A minibinder against an archaeal nucleotidyltransferase domain-containing protein

The starting design is an 87-residue minibinder that lays its third strand alongside a strand of the target, an archaeal nucleotidyltransferase domain-containing protein. Every structure and binding outcome here is computed, not measured.

Target: MLKKYLKGRVKALRERPKLIKSILDSIVDTFGDHVTVIVFGGRGCAEKLYSSEPRDLDLLVITDLDEHSLTEKIIKIKPRTLPLDLIVVNVKSFNRRDPLTEKMLSKSIVVYDGLKIFGGS

Starting design: SPEEIEVTIYVRLPPGTSYEEVKERAEEIAEEVLEEVLRENPNVKEIEINVYVYTGSGIYYFDFFFEIEDGDILTLLALILLKGYLQ

A model of the two together, with the target as the first chain:
């Protein structure tokens, strides 16, 4: 409860939808076919992806690059005022049938599928 | 600057730890760090707490960003202490 209250005191930005589009576009433009980018959690459906709510962006990036290096690069390009929950997983380790992964992705949207994991994008 | 504070924490958790458990642990750490920052820096206006969690199956990053307005510090400290008391 306290943690959500504290995040609720982060200044809401009228530009939040623009910030989200900007970081997603930047990741796709920078890493291209080396990443598959998935938004999950509260923004994990088409109606919420670019909305002003919720405050957080929950992002899963599957990659064939080094996970640590990719994580650092994404953090450097994110807007400081956009709360980001980021998961970076190597494609060799990604198992969509894992029960924990299935639960996490039950509400999600594939923004860009550069690794062609999900087909058709 | 003494008004803008950034803290970075690195944590390792066992393989098989669920996303929800990783997030809960990261939030616990962030709360502890926030309390310390607020107590030591009464004039702070921006706090960013970066938590990296490594599980062997991936890297989790959580960004806790707080913009502090005048008068909010006592309220935030009281909420942190109240939560700790009730646990």
């Amino acid at each position: 409860m306290l943690k959500k209250y504290l995040k609720g005191r982060v200044k809401a930005l009228r530009e939040r939808p623009k910030l989200i589009k900007s970081i997603l576009d930047s990741i796709v433009d920078t890493f291209g076919d080396h990443v598959t980018v998935i938004v999950f959690g509260g923004r994990g459906c088409a109606e919420k992806l670019y909305s002003s709510e919720p405050r957080d962006l929950d992002l899963l990036v599957i990659t064939d690059l080094d996970e640590h290096s990719l994580t650092e690069k994404i953090i450097k390009i994110k807007p400081r005022t956009l709360p980001l929950d980021l998961i970076v997983v190597n494609v060799k380790s990604f198992n969509r049938r894992d029960p924990l992964t299935e639960k996490m992705l039950s509400k999600s949207i594939v923004v860009y599928d550069g690794l062609k994991i999900f087909g058709g994008s | 600057s003494p008004e803008e504070i950034e803290v970075t924490i690195y944590v390792r958790l066992p393989p098989g730890t669920s996303y929800e458990e990783v997030k809960e642990r990261a939030e616990e750490i962030a709360e502890e760090v926030l309390e310390e920052v607020l107590r030591e820096n009464p004039n702070v206006k921006e706090i960013e707490i970066n938590v990296y969690v490594y599980t062997g199956s991936g890297i989790y990053y959580f960004d806790f960003f707080f913009e502090i307005e005048d008068g909010d510090i006592l309220t935030l400290l009281a909420l942190i202490l109240l939560k700790g008391y009730l646990q």

Binder Ile59, Tyr61 and Asp63 pair backbone to backbone with target Val88, Leu86 and Leu84, while both binder helices meet the target's N-terminal helix. Each mutant is made from and compared with the parent, the best design so far.

The first mutant has asparagine in place of Glu67, which rests against target Lys11, and valine in place of Lys83, which touches target Leu2. It is predicted to perform on a par with the parent, which stays. Neither new residue holds a contact and the binder shifts, so both old contacts seem dispensable.

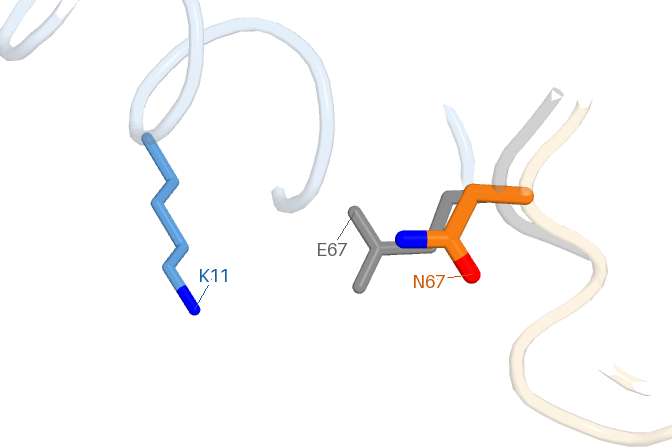
Asparagine in place of Glu67 near target Lys11, with the old side chain gray, the new one orange and the target blue. Throughout, dashed lines are the polar contacts of just the one model drawn; only those that persist from model to model count as bonds in the text.

Leucine goes in place of Phe65, a third-strand residue lying against target Arg80. Predicted binding does not move, and the change is dropped. Leucine only grazes target Arg55, Arg80 and Thr81, suggesting that the ring adds little here.

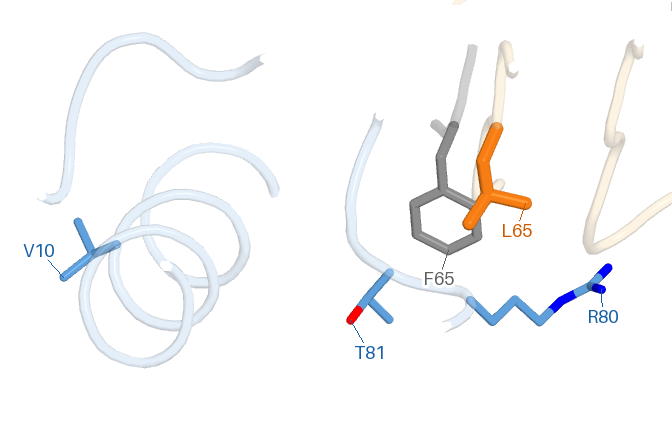
Leucine in place of Phe65, with target Val10, Arg80 and Thr81.

Alanine goes in place of Glu31, which leans on target Lys3 from the first helix. Introducing it is expected to leave binding intact, and the parent stands. The contact disappears and the binder shifts, so glutamate apparently contributes little at this stage.

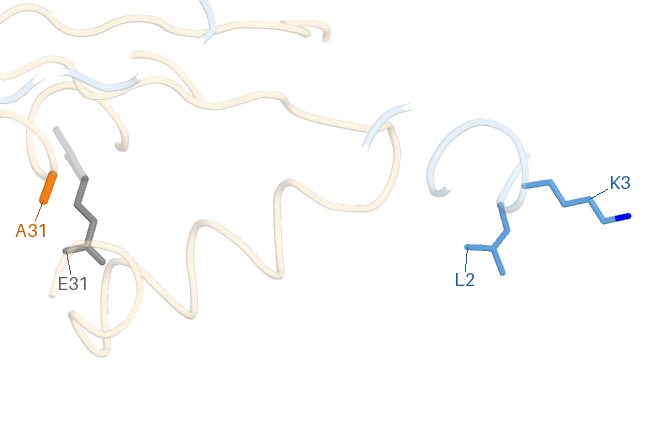
Alanine in place of Glu31, with target Leu2 and Lys3.

Histidine goes in place of Tyr60, a third-strand neighbour of target Ile87. This mutant is modelled to bind just like the parent and is set aside. Although the binder shifts, histidine still meets Ile87, so one ring can probably stand in for the other.

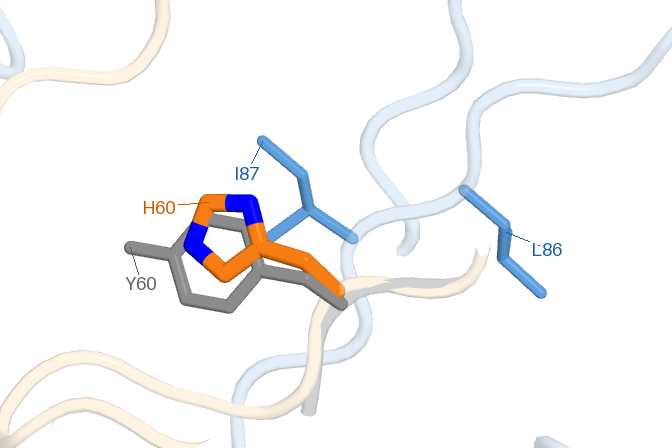
Histidine in place of Tyr60, with target Leu86 and Ile87.

Glutamine goes in place of Glu4, which brushes target Arg80 from the first strand. The glutamine form performs level with the parent in prediction and is not kept. It has no lasting contact, and the old one was probably too marginal to matter.

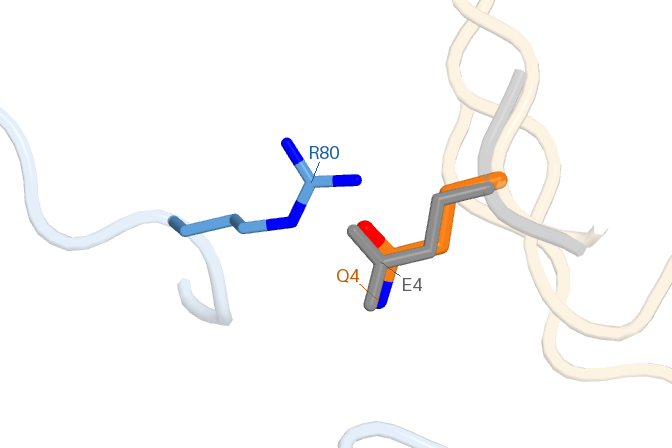
Glutamine in place of Glu4, with target Arg80.

The next mutant has arginine in place of Tyr19, aspartate in place of Tyr54, glutamate in place of Ile59 and tyrosine in place of Phe64. Tyr19 covers target Phe40 and Ile87, Tyr54 hydrogen-bonds to target His68, Ile59 lies against target Glu67 and His68, and Phe64 has no steady partner. The set impairs predicted binding and is dropped. No reliable placement emerges; putting charges at packing positions may be responsible, but no change is isolated.

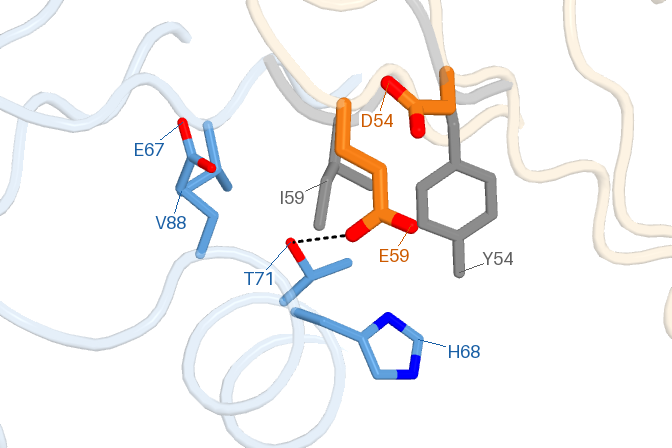
Glutamate in place of Ile59 and aspartate in place of Tyr54, with target Glu67, His68, Thr71 and Val88.

Another mutant has arginine in place of Lys23 and of Tyr52, phenylalanine in place of Ile59 and tyrosine in place of Lys83. On the target, the old residues respectively meet Asp85; Thr71, Glu72 and Ile75; Glu67, His68 and Val88; and Leu2. Introducing these changes is expected to lower binding, so the parent stays. The modelled complex is too uncertain to show why.

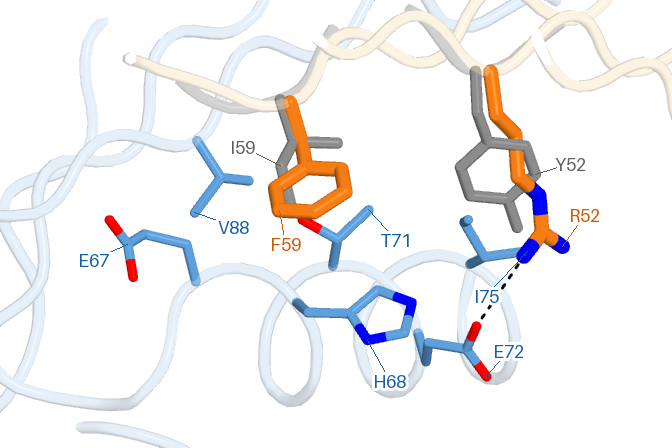
Phenylalanine in place of Ile59 and arginine in place of Tyr52, with target His68, Glu72, Ile75 and their neighbours.

Aspartate goes in place of Phe64, a third-strand residue without a steady target contact. This mutant is predicted to bind more tightly and becomes the parent. Asp64 forms salt bridges with target Lys3 and Lys7, while binder Ala30 reaches target Lys3 and binder Glu31 reaches target Met1. A negative charge likely helps secure this lysine-rich helix.

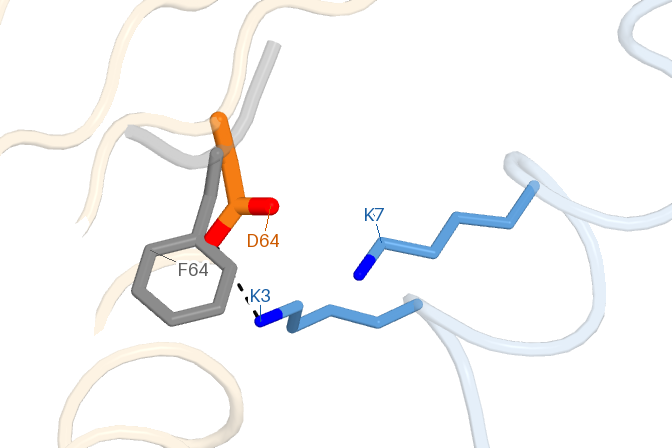
Aspartate in place of Phe64, with target Lys3 and Lys7.

Next come tyrosine in place of Gly16, phenylalanine in place of Leu34, isoleucine in place of Tyr60 and glutamine in place of Leu76. Gly16 is a loop residue with no steady partner, Leu34 touches target Leu2, Lys3 and Leu6, Tyr60 meets target Ile87, and Leu76 touches target Leu2, Tyr5 and Leu6. This form performs far worse in prediction and is discarded. It has no dependable placement, though disturbed hydrophobic packing on the N-terminal helix is a plausible cause.

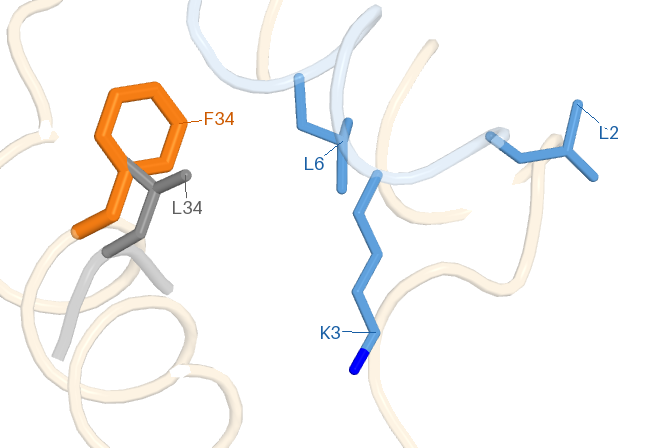
Phenylalanine in place of Leu34, with target Leu2, Lys3 and Leu6.

Asparagine goes in place of Asp63, which forms a salt bridge with target Lys78. The change improves predicted binding and is kept. Asn63 hydrogen-bonds to that lysine and retains the backbone pairing, while binder Tyr19 and Lys23 both gain target Asp58. The benefit may come from these more distant adjustments.

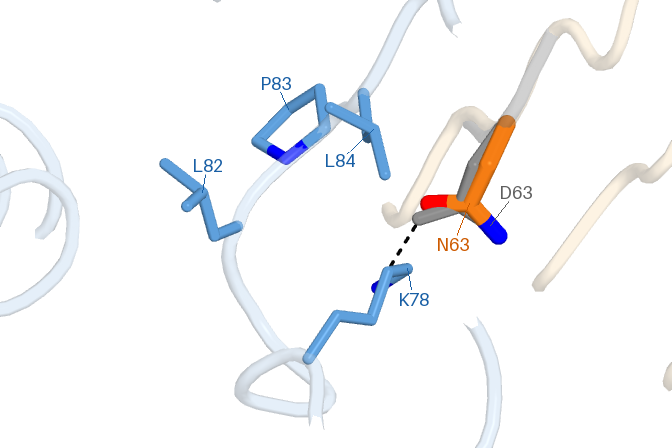
Asparagine in place of Asp63, with target Lys78, Leu82, Pro83 and Leu84.

Proline goes in place of Ser57, a loop residue grazing target Ser93, and alanine in place of Tyr85, which has no steady contact. Introducing both is expected to raise binding, and both carry forward. Pro57 settles against Ser93, binder Gly58 hydrogen-bonds to target Glu67, and binder Ile59 gains target Thr71. Proline may stiffen the loop, though Ala85, still without a partner, could help indirectly.

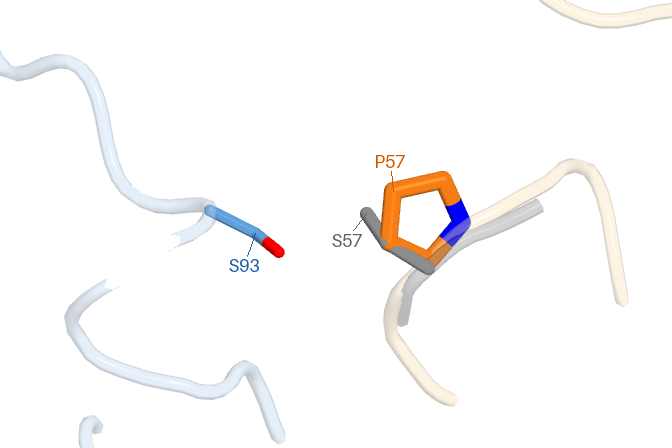
Proline in place of Ser57, with target Ser93.

Aspartate goes in place of Phe65, which now lies on target Arg80 and Thr81 and bonds through its backbone to target Arg55. The mutant is modelled to bind more loosely and is dropped. Asp65 gains a salt bridge with Arg80, but the site seems to prefer a larger, uncharged side chain.

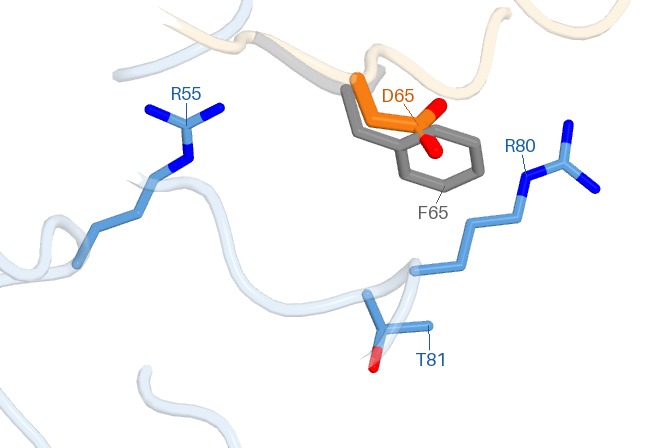
Aspartate in place of Phe65, with target Arg55, Arg80 and Thr81.

The next mutant has glutamine in place of Glu27, leucine in place of Glu46 and of Ile59, and valine in place of Phe66. Glu27 brushes target Lys3, Glu46 pairs with target Arg80, Ile59 touches target Glu67, His68 and Thr71, and Phe66 touches target Lys3, Leu6 and Arg55. It is predicted to perform far worse than the parent, which stays. Gln27 and Leu46 hold no contact, Leu59 loses target Glu67, and Val66 keeps only target Leu6. The lost salt bridge and thinner packing may add up.

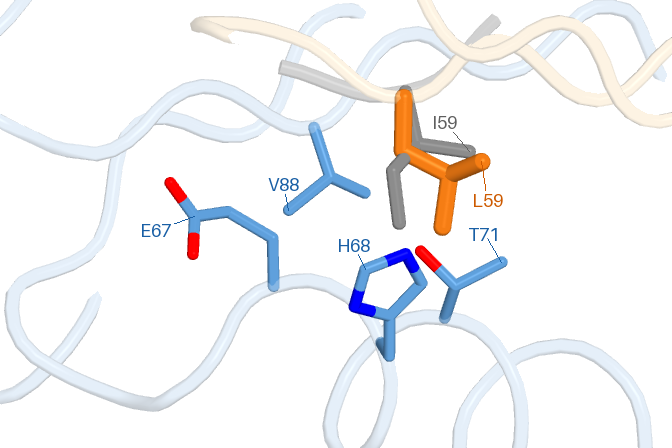
Leucine in place of Ile59, with target Glu67, His68, Thr71 and Val88.

Valine goes in place of Ile9, phenylalanine in place of Tyr52, and glutamate in place of Asp72 and of Thr75. Ile9 has no steady partner, Tyr52 meets target Glu72 and Ile75, Asp72 bonds to target Tyr5 and Arg9, and Thr75 rests on target Tyr5. The set improves predicted binding and becomes the parent. In the binder, Val9 stays out of contact, Phe52 keeps target Ile75, Glu72 keeps target Arg9, and Glu75 only skims target Tyr5. These contacts do not explain the gain.

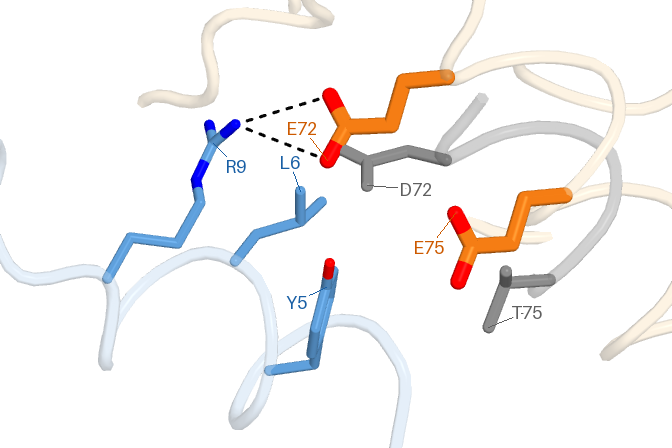
Glutamate in place of Asp72 and of Thr75, with target Tyr5, Leu6 and Arg9.

Glutamine goes in place of Ile59, which lies against target Glu67, His68 and Thr71, and tyrosine in place of Asp64, the partner of target Lys3 and Lys7. Introducing them is expected to lower binding sharply, and neither is kept. Gln59 hydrogen-bonds to His68 but packs less widely, and Tyr64 finds no partner. Losing the salt bridges probably accounts for part of the drop.

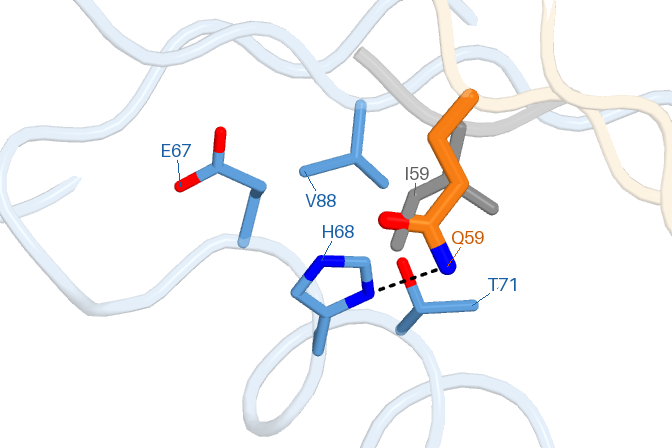
Glutamine in place of Ile59, with target Glu67, His68, Thr71 and Val88.

Leucine goes in place of Glu31, which now hydrogen-bonds to the backbone of target Met1, Leu2 and Lys3, and histidine in place of Phe52, which touches target Ile75. The mutant is modelled to bind far more loosely and is discarded. Leu31 scarcely reaches Leu2, and His52 scarcely reaches Ile75. Glutamate, dispensable earlier, may now cap the start of the target helix, though the histidine could also be responsible.

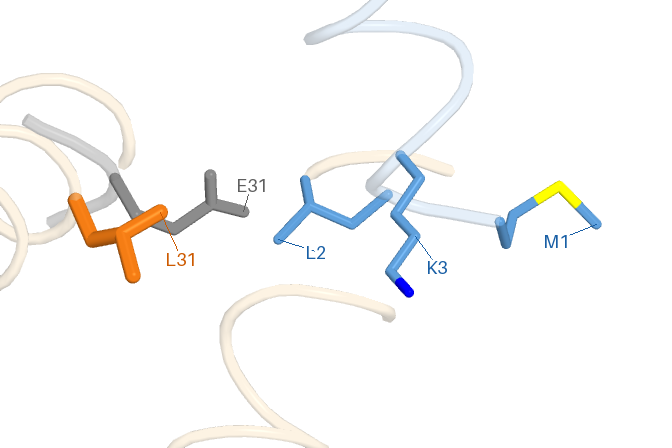
Leucine in place of Glu31, with target Met1, Leu2 and Lys3.

Tyrosine goes in place of Phe65, which rests on target Arg80 and Thr81. The tyrosine form is predicted to match the parent, which stands. The contacts are unchanged, so the hydroxyl seems to add nothing.

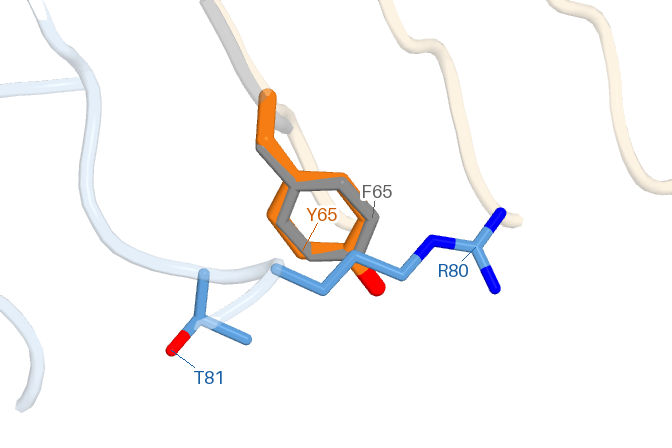
Tyrosine in place of Phe65, with target Arg80 and Thr81.

Threonine goes in place of Lys23, which forms salt bridges with target Asp56, Asp58 and Asp85, and leucine in place of Tyr60, beside target Ile87. The pair greatly impairs predicted binding and is dropped. Leu60 still meets Ile87, but Thr23 holds no contact and the binder shifts. Leaving the acidic patch without its lysine is the likelier cause, though neither change is tested alone.

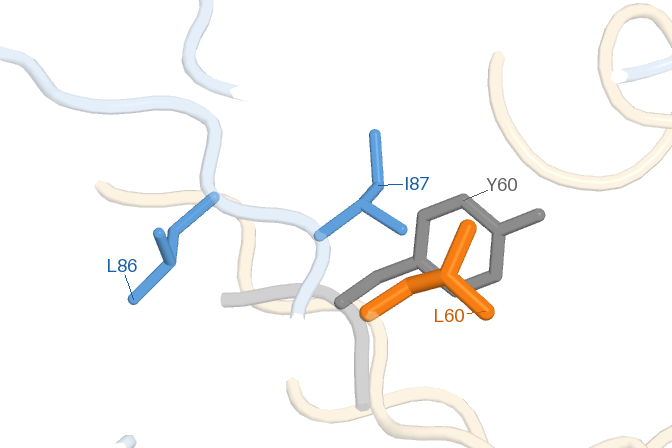
Leucine in place of Tyr60, with target Leu86 and Ile87.

Asparagine goes in place of Tyr61, which covers target Ile75 and Leu86, and lysine in place of Phe62, which touches target Asp85. This mutant is computed to bind more loosely and is not kept. Asn61 retains the backbone pairing but loses side-chain packing against Leu86. Lys62 gains a salt bridge with Asp85 yet sits near target Lys3 and Lys7, where repulsion may offset it.

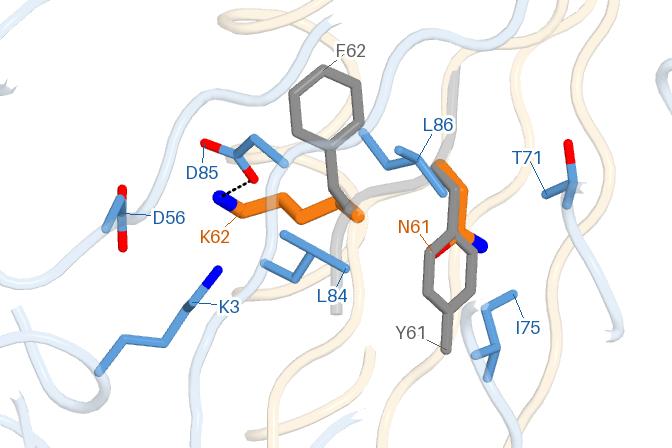
Asparagine in place of Tyr61 and lysine in place of Phe62, with target Lys3, Ile75, Asp85, Leu86 and their neighbours.

The best design carries Val9, Phe52, Pro57, Asn63, Asp64, Glu72, Glu75 and Ala85. It is predicted to bind far better than the start, with a confidently modelled interface.

Final design: SPEEIEVTVYVRLPPGTSYEEVKERAEEIAEEVLEEVLRENPNVKEIEINVFVYTGPGIYYFNDFFEIEDGEILELLALILLKGALQ

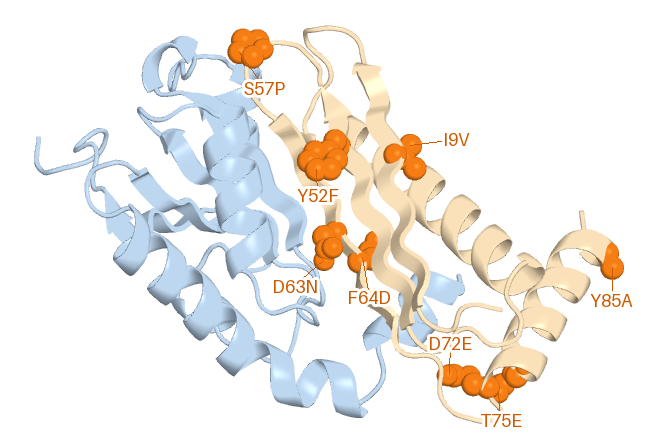
The final complex, with the target pale blue, the binder pale orange and the changed side chains as orange spheres.

The predictions favor a binder strand paired with target Leu84, Leu86 and Val88. Along it they favor isoleucine at 59, rings at 60 to 62, a neutral amide at 63, an acid at 64 facing target Lys3 and Lys7, and a bulky uncharged residue at 65. Around the strand, the favored design has Tyr19 on target Phe40 and Ile87, Lys23 in the acidic patch, Glu31 at the target's N-terminus, Glu46 by target Arg80, Pro57 in the loop, and hydrophobic residues against target Leu2, Tyr5 and Leu6. Support for those surrounding positions, and for 59, 61 and 62, comes from modelled contacts and combined changes. The predictions argue against trading packing residues for charged or small polar ones, even when a new salt bridge forms, and against removing the charges at binder positions 23 and 64.